The site in question asks a binder to cover exposed nonpolar side chains on a set of β-strands while accommodating the acidic and basic residues that lie among them. It belongs to a Hedgehog/Intein (Hint) domain-containing protein from Bacillota, and the binder is a 76-residue minibinder. All structures and binding outcomes here are computed, and none comes from an experiment.

Target sequence: MDYTDGFFQEIMFQNGNVLRIDNALIEEVYKTNQRTGYVLISYGIEDRTNRINNDFLRLNVGKDTIIMNQFGETLCLCDLAEGITVDAEFSSAMTRSIPPQTRAFRIIANTEAPTVMVKTDRVVNTDEENGFLTTGNPYDINDQMIFTISGETIIIDQNYNQISLNEIQPGQLVRVEHAIFQTLSIPPKARLFLFSFFKQGKKGL

Starting binder: GIEVVEMALPSGYSLLFIYRNGRVVHVAVEPQPGKPPRPYSEEHAYRVARRVARRYPNGRPEELARLIERRLRRYR

Co-folded model of the target and the binder:
Amino acid sequence: MDYTDGFFQEIMFQNGNVLRIDNALIEEVYKTNQRTGYVLISYGIEDRTNRINNDFLRLNVGKDTIIMNQFGETLCLCDLAEGITVDAEFSSAMTRSIPPQTRAFRIIANTEAPTVMVKTDRVVNTDEENGFLTTGNPYDINDQMIFTISGETIIIDQNYNQISLNEIQPGQLVRVEHAIFQTLSIPPKARLFLFSFFKQGKKGL
Amino acid sequence: GIEVVEMALPSGYSLLFIYRNGRVVHVAVEPQPGKPPRPYSEEHAYRVARRVARRYPNGRPEELARLIERRLRRYR
Repeated sequence: MDYTDGFFQEIMFQNGNVLRIDNALIEEVYKTNQRTGYVLISYGIEDRTNRINNDFLRLNVGKDTIIMNQFGETLCLCDLAEGITVDAEFSSAMTRSIPPQTRAFRIIANTEAPTVMVKTDRVVNTDEENGFLTTGNPYDINDQMIFTISGETIIIDQNYNQISLNEIQPGQLVRVEHAIFQTLSIPPKARLFLFSFFKQGKKGL
Repeated sequence: GIEVVEMALPSGYSLLFIYRNGRVVHVAVEPQPGKPPRPYSEEHAYRVARRVARRYPNGRPEELARLIERRLRRYR
């Protein structure tokens, strides 16, 4: 009971044994299969001094957990990813772990960004083992961005053939389509949707 | 694998439709080489294109492009 009081600083409606949080950020998704696993969320709470602090909650996702997008279309855990914001309903019965864990009853994910970001930049580095692409100024980390690769990322060359990260070299001029949301790290990280080599205008070529 | 189909719009943008197993899984908007895009922003074109592709995932590239261009033109 006491550990849930700070959780309600965002004016959460309490309904019996069900708690709710809106606009939480997915920090991590772990899948045991396409429908079960957990989602780690973070959320802002206002303390007694009116400072906003981030806390974390692990939402355990089971077969009975309802997952949908903001339009009411059914999703599975496999559709969730870091950087998606969610409204969540979950059990008030939480573990005493750090972060607390609880059962998720319903997750409403904002899986459609109203826009994507498109950027033309130069490759700094790739890391195929960990699935990272870095672009920007190779001499100034504050002028870089890291893009995370997932199974949904599409990487194509100038002829629209699918290629892998190891075929991308530092210094190449590239066009990337990425999520608007970025982590607070330096450099910031964002999900990559589409990679292609930059195409210059040519005389009908 | 994937299949990629480029469809040029009269507006100076191109649509890049990406298909997997006969379904469009992604659409991108690119400026056509050497042409300045003018009548609407790239962001607006992306929003319209993605909405159309999601609604008609089995649509052919020319059908999707026609629907997208119609929505981008506005009727006034």

Each mutant is made from, and compared with, the reference, meaning the best design up to that point. Replacements are always in the binder.

## Mutant 1: H26Y, A28S, N58R

On binder strand 3, H26 lies against target I154 and L194 and hydrogen-bonds to E177, while A28 grazes E177 and L194. Loop residue N58 has no stable contact. Predicted affinity rises, and all three replacements enter the reference.

In a shifted pose, Y26 keeps the histidine's contacts and adds packing against target E177 and F193. S28 hydrogen-bonds to target R175 and E177, and R58 stays free. The larger ring and the small hydroxyl probably supply the gain, though neither is tested alone.

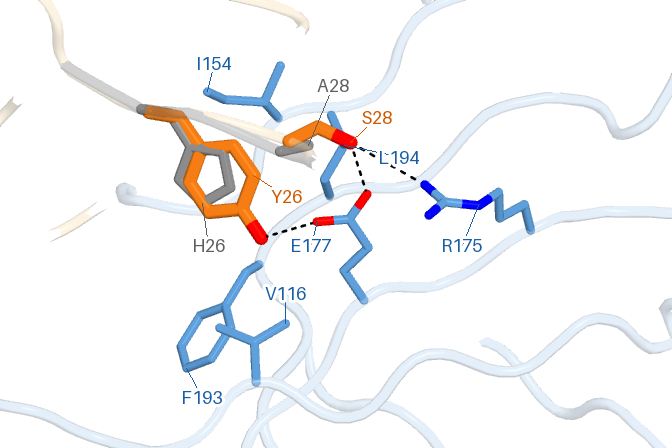
H26Y and A28S near target I154, R175, E177 and F193, with the old binder overlaid on the new pose (old side chains gray, new ones orange, target residues blue). Throughout, dashed lines are the polar contacts of just the one model drawn; the text counts only contacts that most of the models share.

## Mutant 2: E6M, Y46I, R50I

E6, on strand 1, hydrogen-bonds to target Y160. On helix 1, Y46 covers target V116 and V118 and hydrogen-bonds to R175 and E177, and R50 rests on V116. Computed binding goes down sharply, so the reference stands.

No reliable pose emerges. The three nonpolar side chains cannot reproduce the old hydrogen bonds, which may explain the loss.

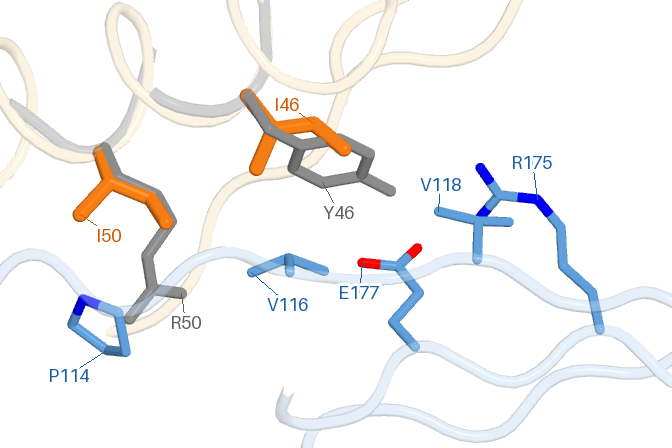
Y46I and R50I placed on the earlier pose, near target V116, V118, R175 and E177.

## Mutant 3: S14N, Y46R

S14, on strand 2, has no regular partner, whereas Y46 spans target V116, V118, R175 and E177. The predicted effect is positive, and both replacements are kept.

The binder repositions, with R46 still on target V116 and binder R50 now bonding to the backbone of target P114. N14 makes no lasting contact. R46 also sits near the like charge of target R175, so the contacts do not readily explain the gain.

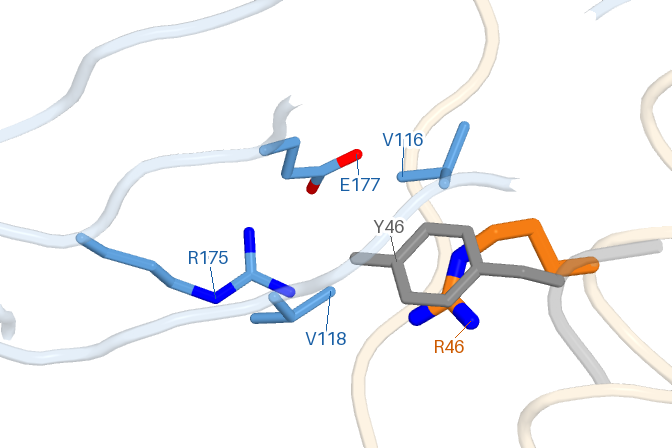
Y46R beside target V116, V118, R175 and E177.

## Mutant 4: R50Q

R50, on helix 1, touches target V116 and hydrogen-bonds to the P114 backbone. Its replacement is computed to be favorable and joins the reference.

Q50 only brushes V116, while binder R55 gains packing against target S42. Removing one charge from an arginine-rich helix may let it settle better, even at the cost of a hydrogen bond.

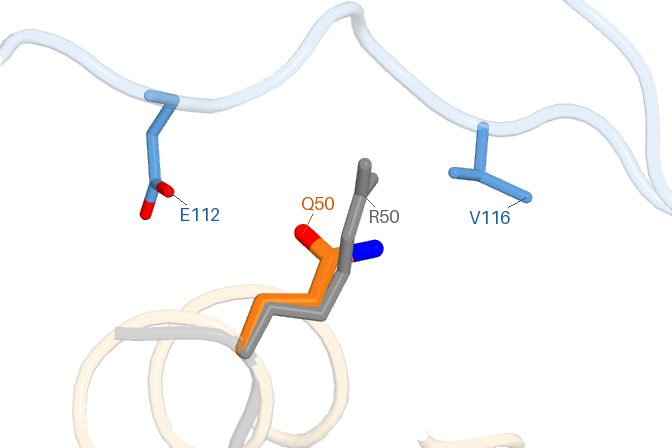
R50Q near target E112 and V116, with the old binder overlaid on the new pose.

## Mutant 5: N21G

N21 sits in a loop without a consistent target contact. Predicted affinity is essentially unchanged, and the replacement is not kept.

The pose moves: binder Q50 meets target A113, while binder R55 and Y56 leave target S42 and I52. These contacts seem either minor or interchangeable.

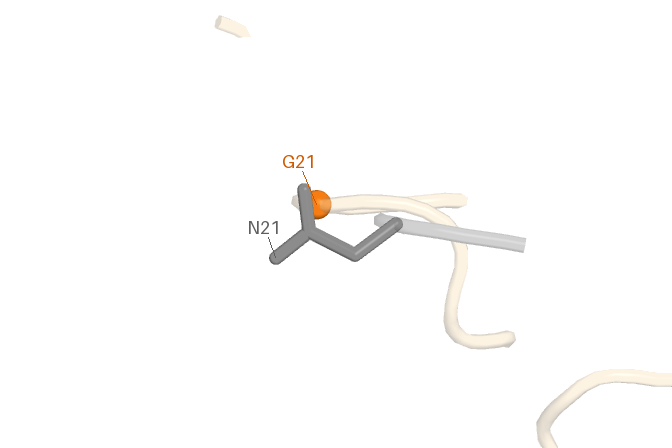
N21G, with no target residue close enough to draw.

## Mutant 6: G34D

G34 is another loop residue with no settled partner. Computed binding stays about level, and the reference keeps its glycine.

D34 finds no partner either, which probably explains why the charge is tolerated. Binder R55 loses its packing on target S42 at no evident cost.

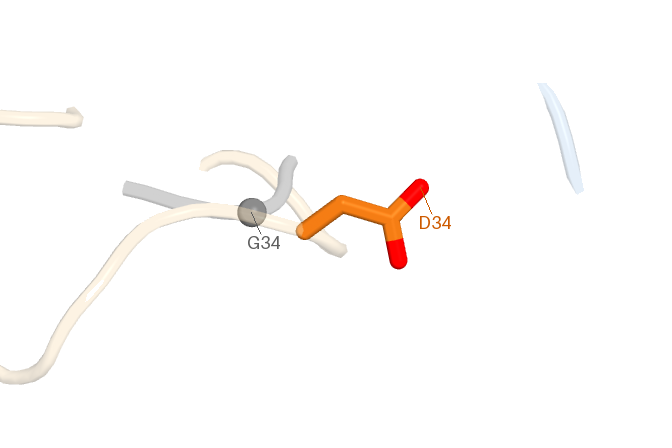
G34D, with no target residue within drawing range.

## Mutant 7: L16Y, I18L, R54L

On strand 2, L16 contacts target Y160 and I18 contacts target I154. R54, on helix 1, leans on target N110. Predicted affinity decreases, and the mutant is set aside.

In an altered pose, Y16 lies against target G204 and L205 instead of Y160. L18 retains I154, L54 loses contact, and binder E30 gives up its salt bridge to target R175. Tyrosine may be too bulky for the place beside Y160, although the other replacements could contribute.

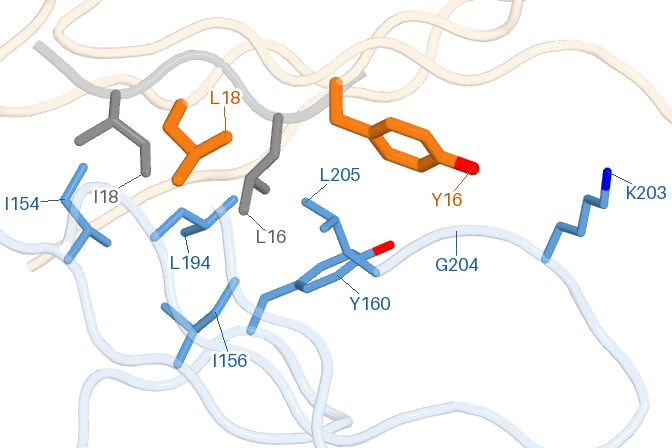
L16Y and I18L with target I154, Y160, G204 and L205.

## Mutant 8: I2L

I2, in the N-terminal loop, rests against target Q162. The predicted effect is neutral, leaving the reference as it is.

L2 makes the same contact, suggesting that either aliphatic shape serves. As the pose shifts, binder Q50 and R54 reach target A113, and binder R55 leaves target L25 and S42.

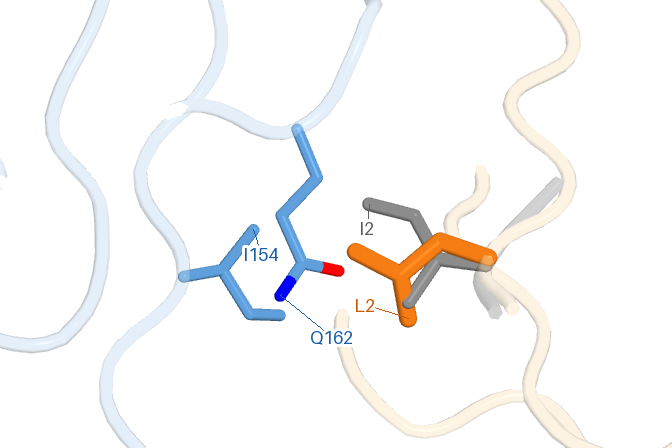
I2L near target I154 and Q162, with the old binder overlaid on the new pose.

## Mutant 9: R55V, E63D, R71E

R55, on helix 1, lies across target L25, S42 and Y43 and hydrogen-bonds to S42. On helix 2, E63 skims target R51, and R71 skims target L25 and E27. Computed binding hardly moves, and nothing is carried forward.

None of the new residues holds a contact, while binder Q50 and R54 shift onto target A113. For all its contacts, R55 appears dispensable, unless the other changes offset its loss.

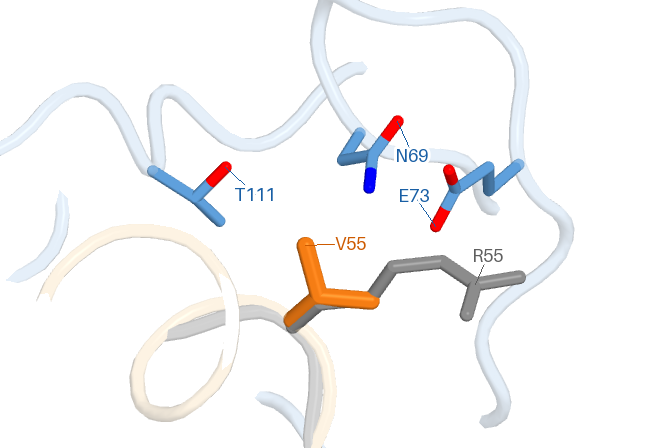
R55V with target N69, E73 and T111, the old binder overlaid on the new pose.

## Mutant 10: I2S

Serine takes the place of the loop isoleucine that contacts target Q162. Predicted affinity falls, and I2 stays.

S2 scarcely reaches Q162, and binder R55 moves off target L25 and S42. The same R55 contacts disappear without penalty in I2L, so the likelier cause is the loss of nonpolar bulk at position 2.

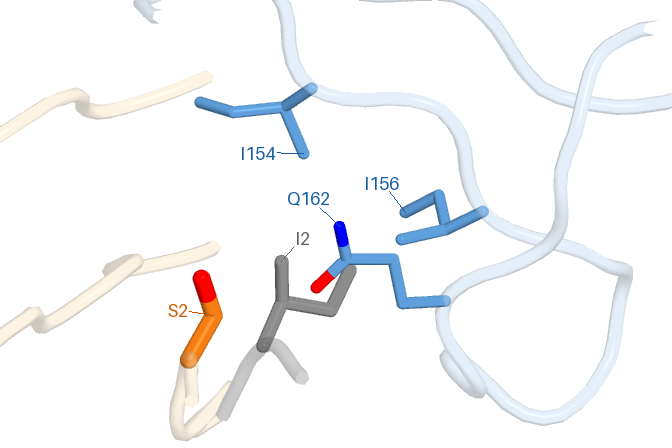
I2S beside target I154, I156 and Q162.

## Mutant 11: R20A, E42L, R55K

R20, on strand 2, lightly touches target I154 and Q162. On helix 1, E42 grazes target V118, and R55 engages target L25, S42 and Y43. The combination is computed to be strongly unfavorable and is dropped.

All three new side chains lack stable contacts. In the shifted pose, binder S28 loses its hydrogen bond to target R175, and binder Y56 leaves target I52 and N54. Since mutant 9 tolerates losing R55, suspicion leans toward R20A or E42L, the latter perhaps removing a useful negative charge near R175.

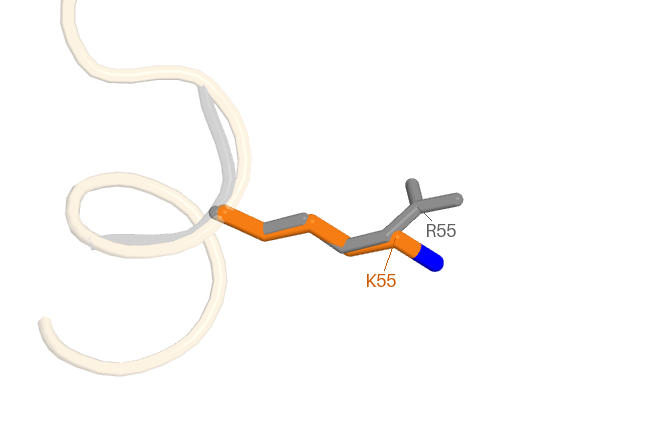
R55K, with the old binder overlaid on the new pose and no target residue near enough to draw.

## Mutant 12: I18V, R46M

I18, on strand 2, meets target I154, and R46, on helix 1, lies on target V116 close to R175. Computed binding goes down, and neither replacement is kept.

V18 and M46 retain the same packing partners, but hydrogen bonds from binder S28 to target R175 and from binder R55 to target S42 vanish. Removing the like-charge pairing brings no net benefit here. Position 46 may prefer a polar tip, or valine may cover I154 less well.

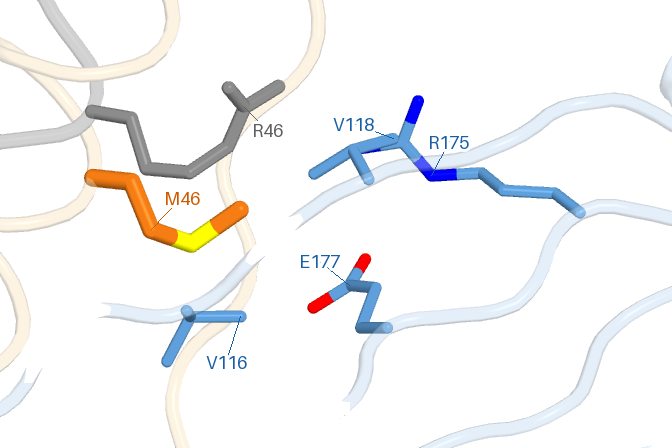
R46M beside target V116, V118, R175 and E177.

## Mutant 13: S28D, E42A, R51K

S28, on strand 3, hydrogen-bonds to target R175 and E177. Helix 1 residues E42 and R51 make glancing contact with target V118 and G83, respectively. Predicted affinity falls steeply, and the reference holds.

The complex cannot be modelled with confidence. An aspartate beside target E177 would plausibly be repelled, but this mutant, like mutant 11, also removes E42, so the cause remains open.

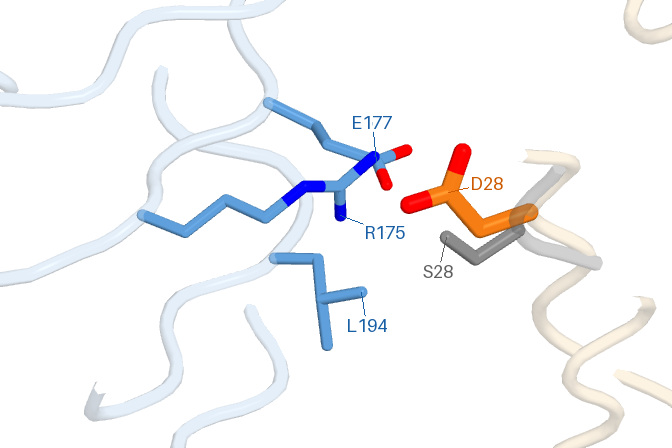
S28D placed on the earlier pose, near target R175, E177 and L194.

## Mutant 14: R55W, R60H

R55, on helix 1, contacts target L25, S42 and Y43, with hydrogen bonds to S42. Loop residue R60 lies against target N50 and bonds to its backbone. The predicted effect is negative, so both arginines remain.

W55 covers the same residues without the hydrogen bonds, and H60 lets go of N50. Given that valine is tolerated at 55 in mutant 9, the cost may come from losing R60 or from accommodating a large indole.

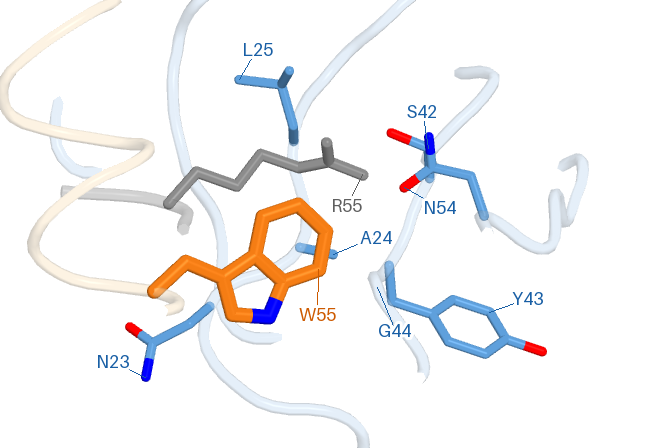
R55W against target L25, S42 and Y43.

## Mutant 15: I2L, E30I, P33E

I2 touches target Q162, E30 on strand 3 forms a salt bridge with target R175, and loop residue P33 has no persistent contact. Predicted affinity increases, and this mutant becomes the reference.

L2 keeps Q162, and I30 makes only light contacts. E33 lies against target Q200 and forms a backbone-to-backbone hydrogen bond with G201. In the new pose, binder R46 gains a salt bridge to target E177, and binder E63 meets target E46. Because I2L alone is neutral, the gain probably arises at 30 or 33. Replacing proline frees a backbone NH and relaxes the loop, which may help it pair with the target's C-terminal tail.

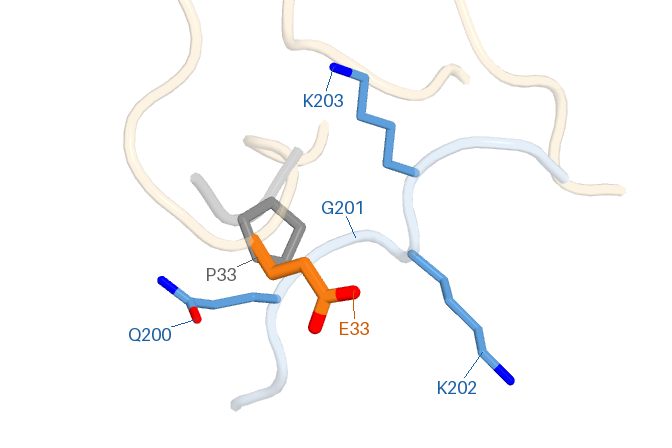
P33E along target Q200, G201, K202 and K203, with the old binder overlaid on the new pose.

## Mutant 16: L2E

L2, in the N-terminal loop, sits against target Q162. Computed binding goes down by a large margin, and leucine is retained.

E2 still touches Q162, but the pose changes, separating binder E33, R46 and E63 from target Q200, E177 and E46, respectively. A carboxylate may be costly to desolvate near target I154, consistent with the nonpolar preference suggested by I2S.

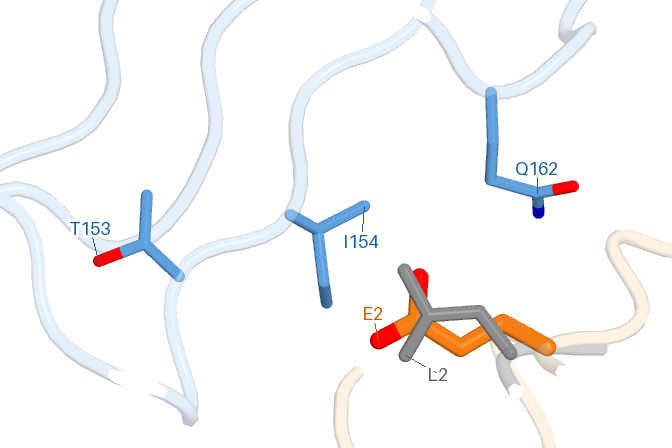
L2E near target T153, I154 and Q162.

## Mutant 17: L16V, Y26K

L16, on strand 2, contacts target Y160. Y26, on strand 3, covers target I154, F193 and L194 and both touches and hydrogen-bonds to E177. The predicted effect is strongly negative, and the reference is unchanged.

V16 still reaches Y160. K26 keeps I154 and F193 but loses L194 and E177, and the salt bridge from binder R46 to E177 breaks as the pose shifts. Lysine seems a poor substitute for the phenol ring despite a charge complementary to E177, though L16V may share the blame.

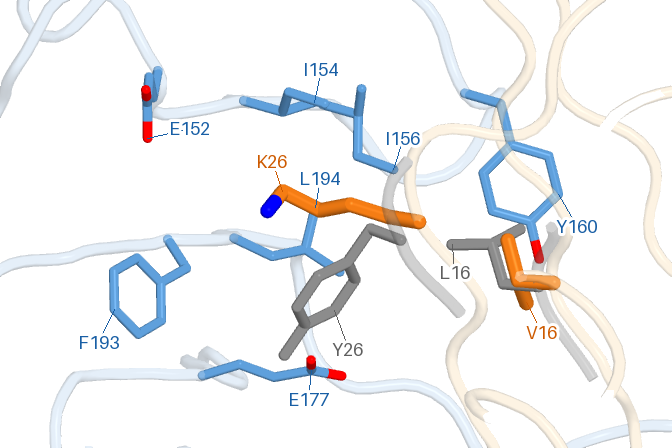
Y26K and L16V among target I154, Y160, E177, F193 and L194.

## Mutant 18: A8E

A8, on strand 1, just reaches target L205. The replacement is computed to be unfavorable and is not adopted.

E8 has no stable partner, and in the shifted pose binder E33 and E63 leave target Q200 and E46. A longer, charged side chain may disturb the fit of the target's tail.

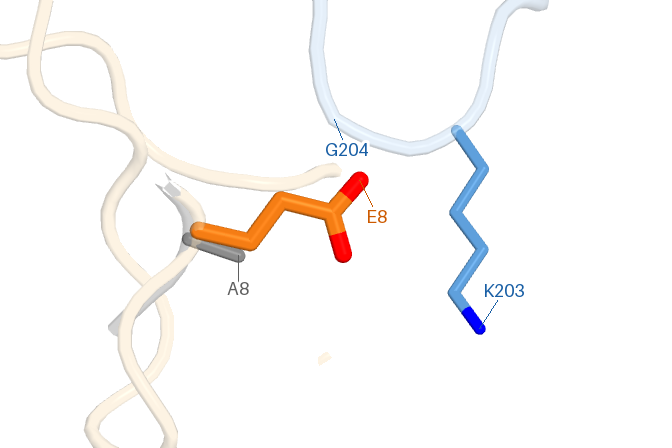
A8E near target K203 and G204, with the old binder overlaid on the new pose.

## What the predictions favor

The best design is mutant 15, which carries I2L, S14N, H26Y, A28S, E30I, P33E, Y46R, R50Q and N58R. Its predicted binding is far better than that of the starting binder, and its interface is modelled with confidence.

Final binder: GLEVVEMALPSGYNLLFIYRNGRVVYVSVIPQEGKPPRPYSEEHARRVAQRVARRYPRGRPEELARLIERRLRRYR

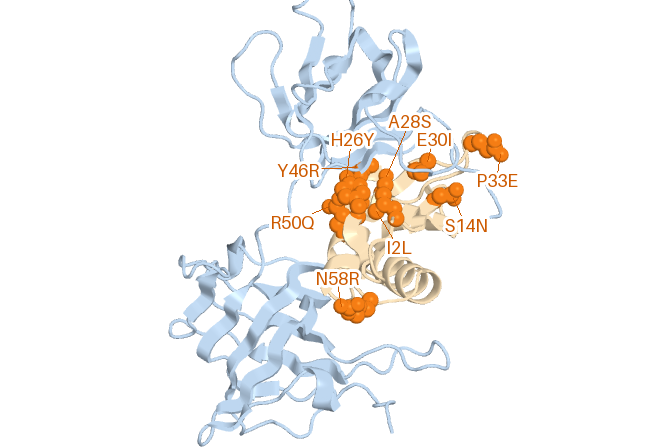
The final complex, with the target pale blue, the binder pale orange and side chains that differ from the start as orange spheres.

The predictions favor a binder whose strand 3 serves both the nonpolar and the charged parts of the site. Tyrosine at 26 covers target I154, F193 and L194 while bonding to E177, and a small hydroxyl at 28 links R175 and E177. Aliphatic residues at binder positions 2, 16 and 18 extend the packing over target Q162, Y160 and I154, with the clearest evidence at position 2.

On helix 1, the favored design pairs E42 with target R175 and R46 with target E177, and glutamine is preferred to arginine at 50. The binder backbone at 31 and 33 hydrogen-bonds to target G201. Loop positions 21 and 34 tolerate the replacements tried, and the contacts of binder R55 appear exchangeable.

The predictions disfavor serine or glutamate at 2 and glutamate at 8. On the weaker evidence of combined replacements, they also argue against tyrosine at 16, lysine at 26, aspartate at 28, and nonpolar side chains at 42 or 46.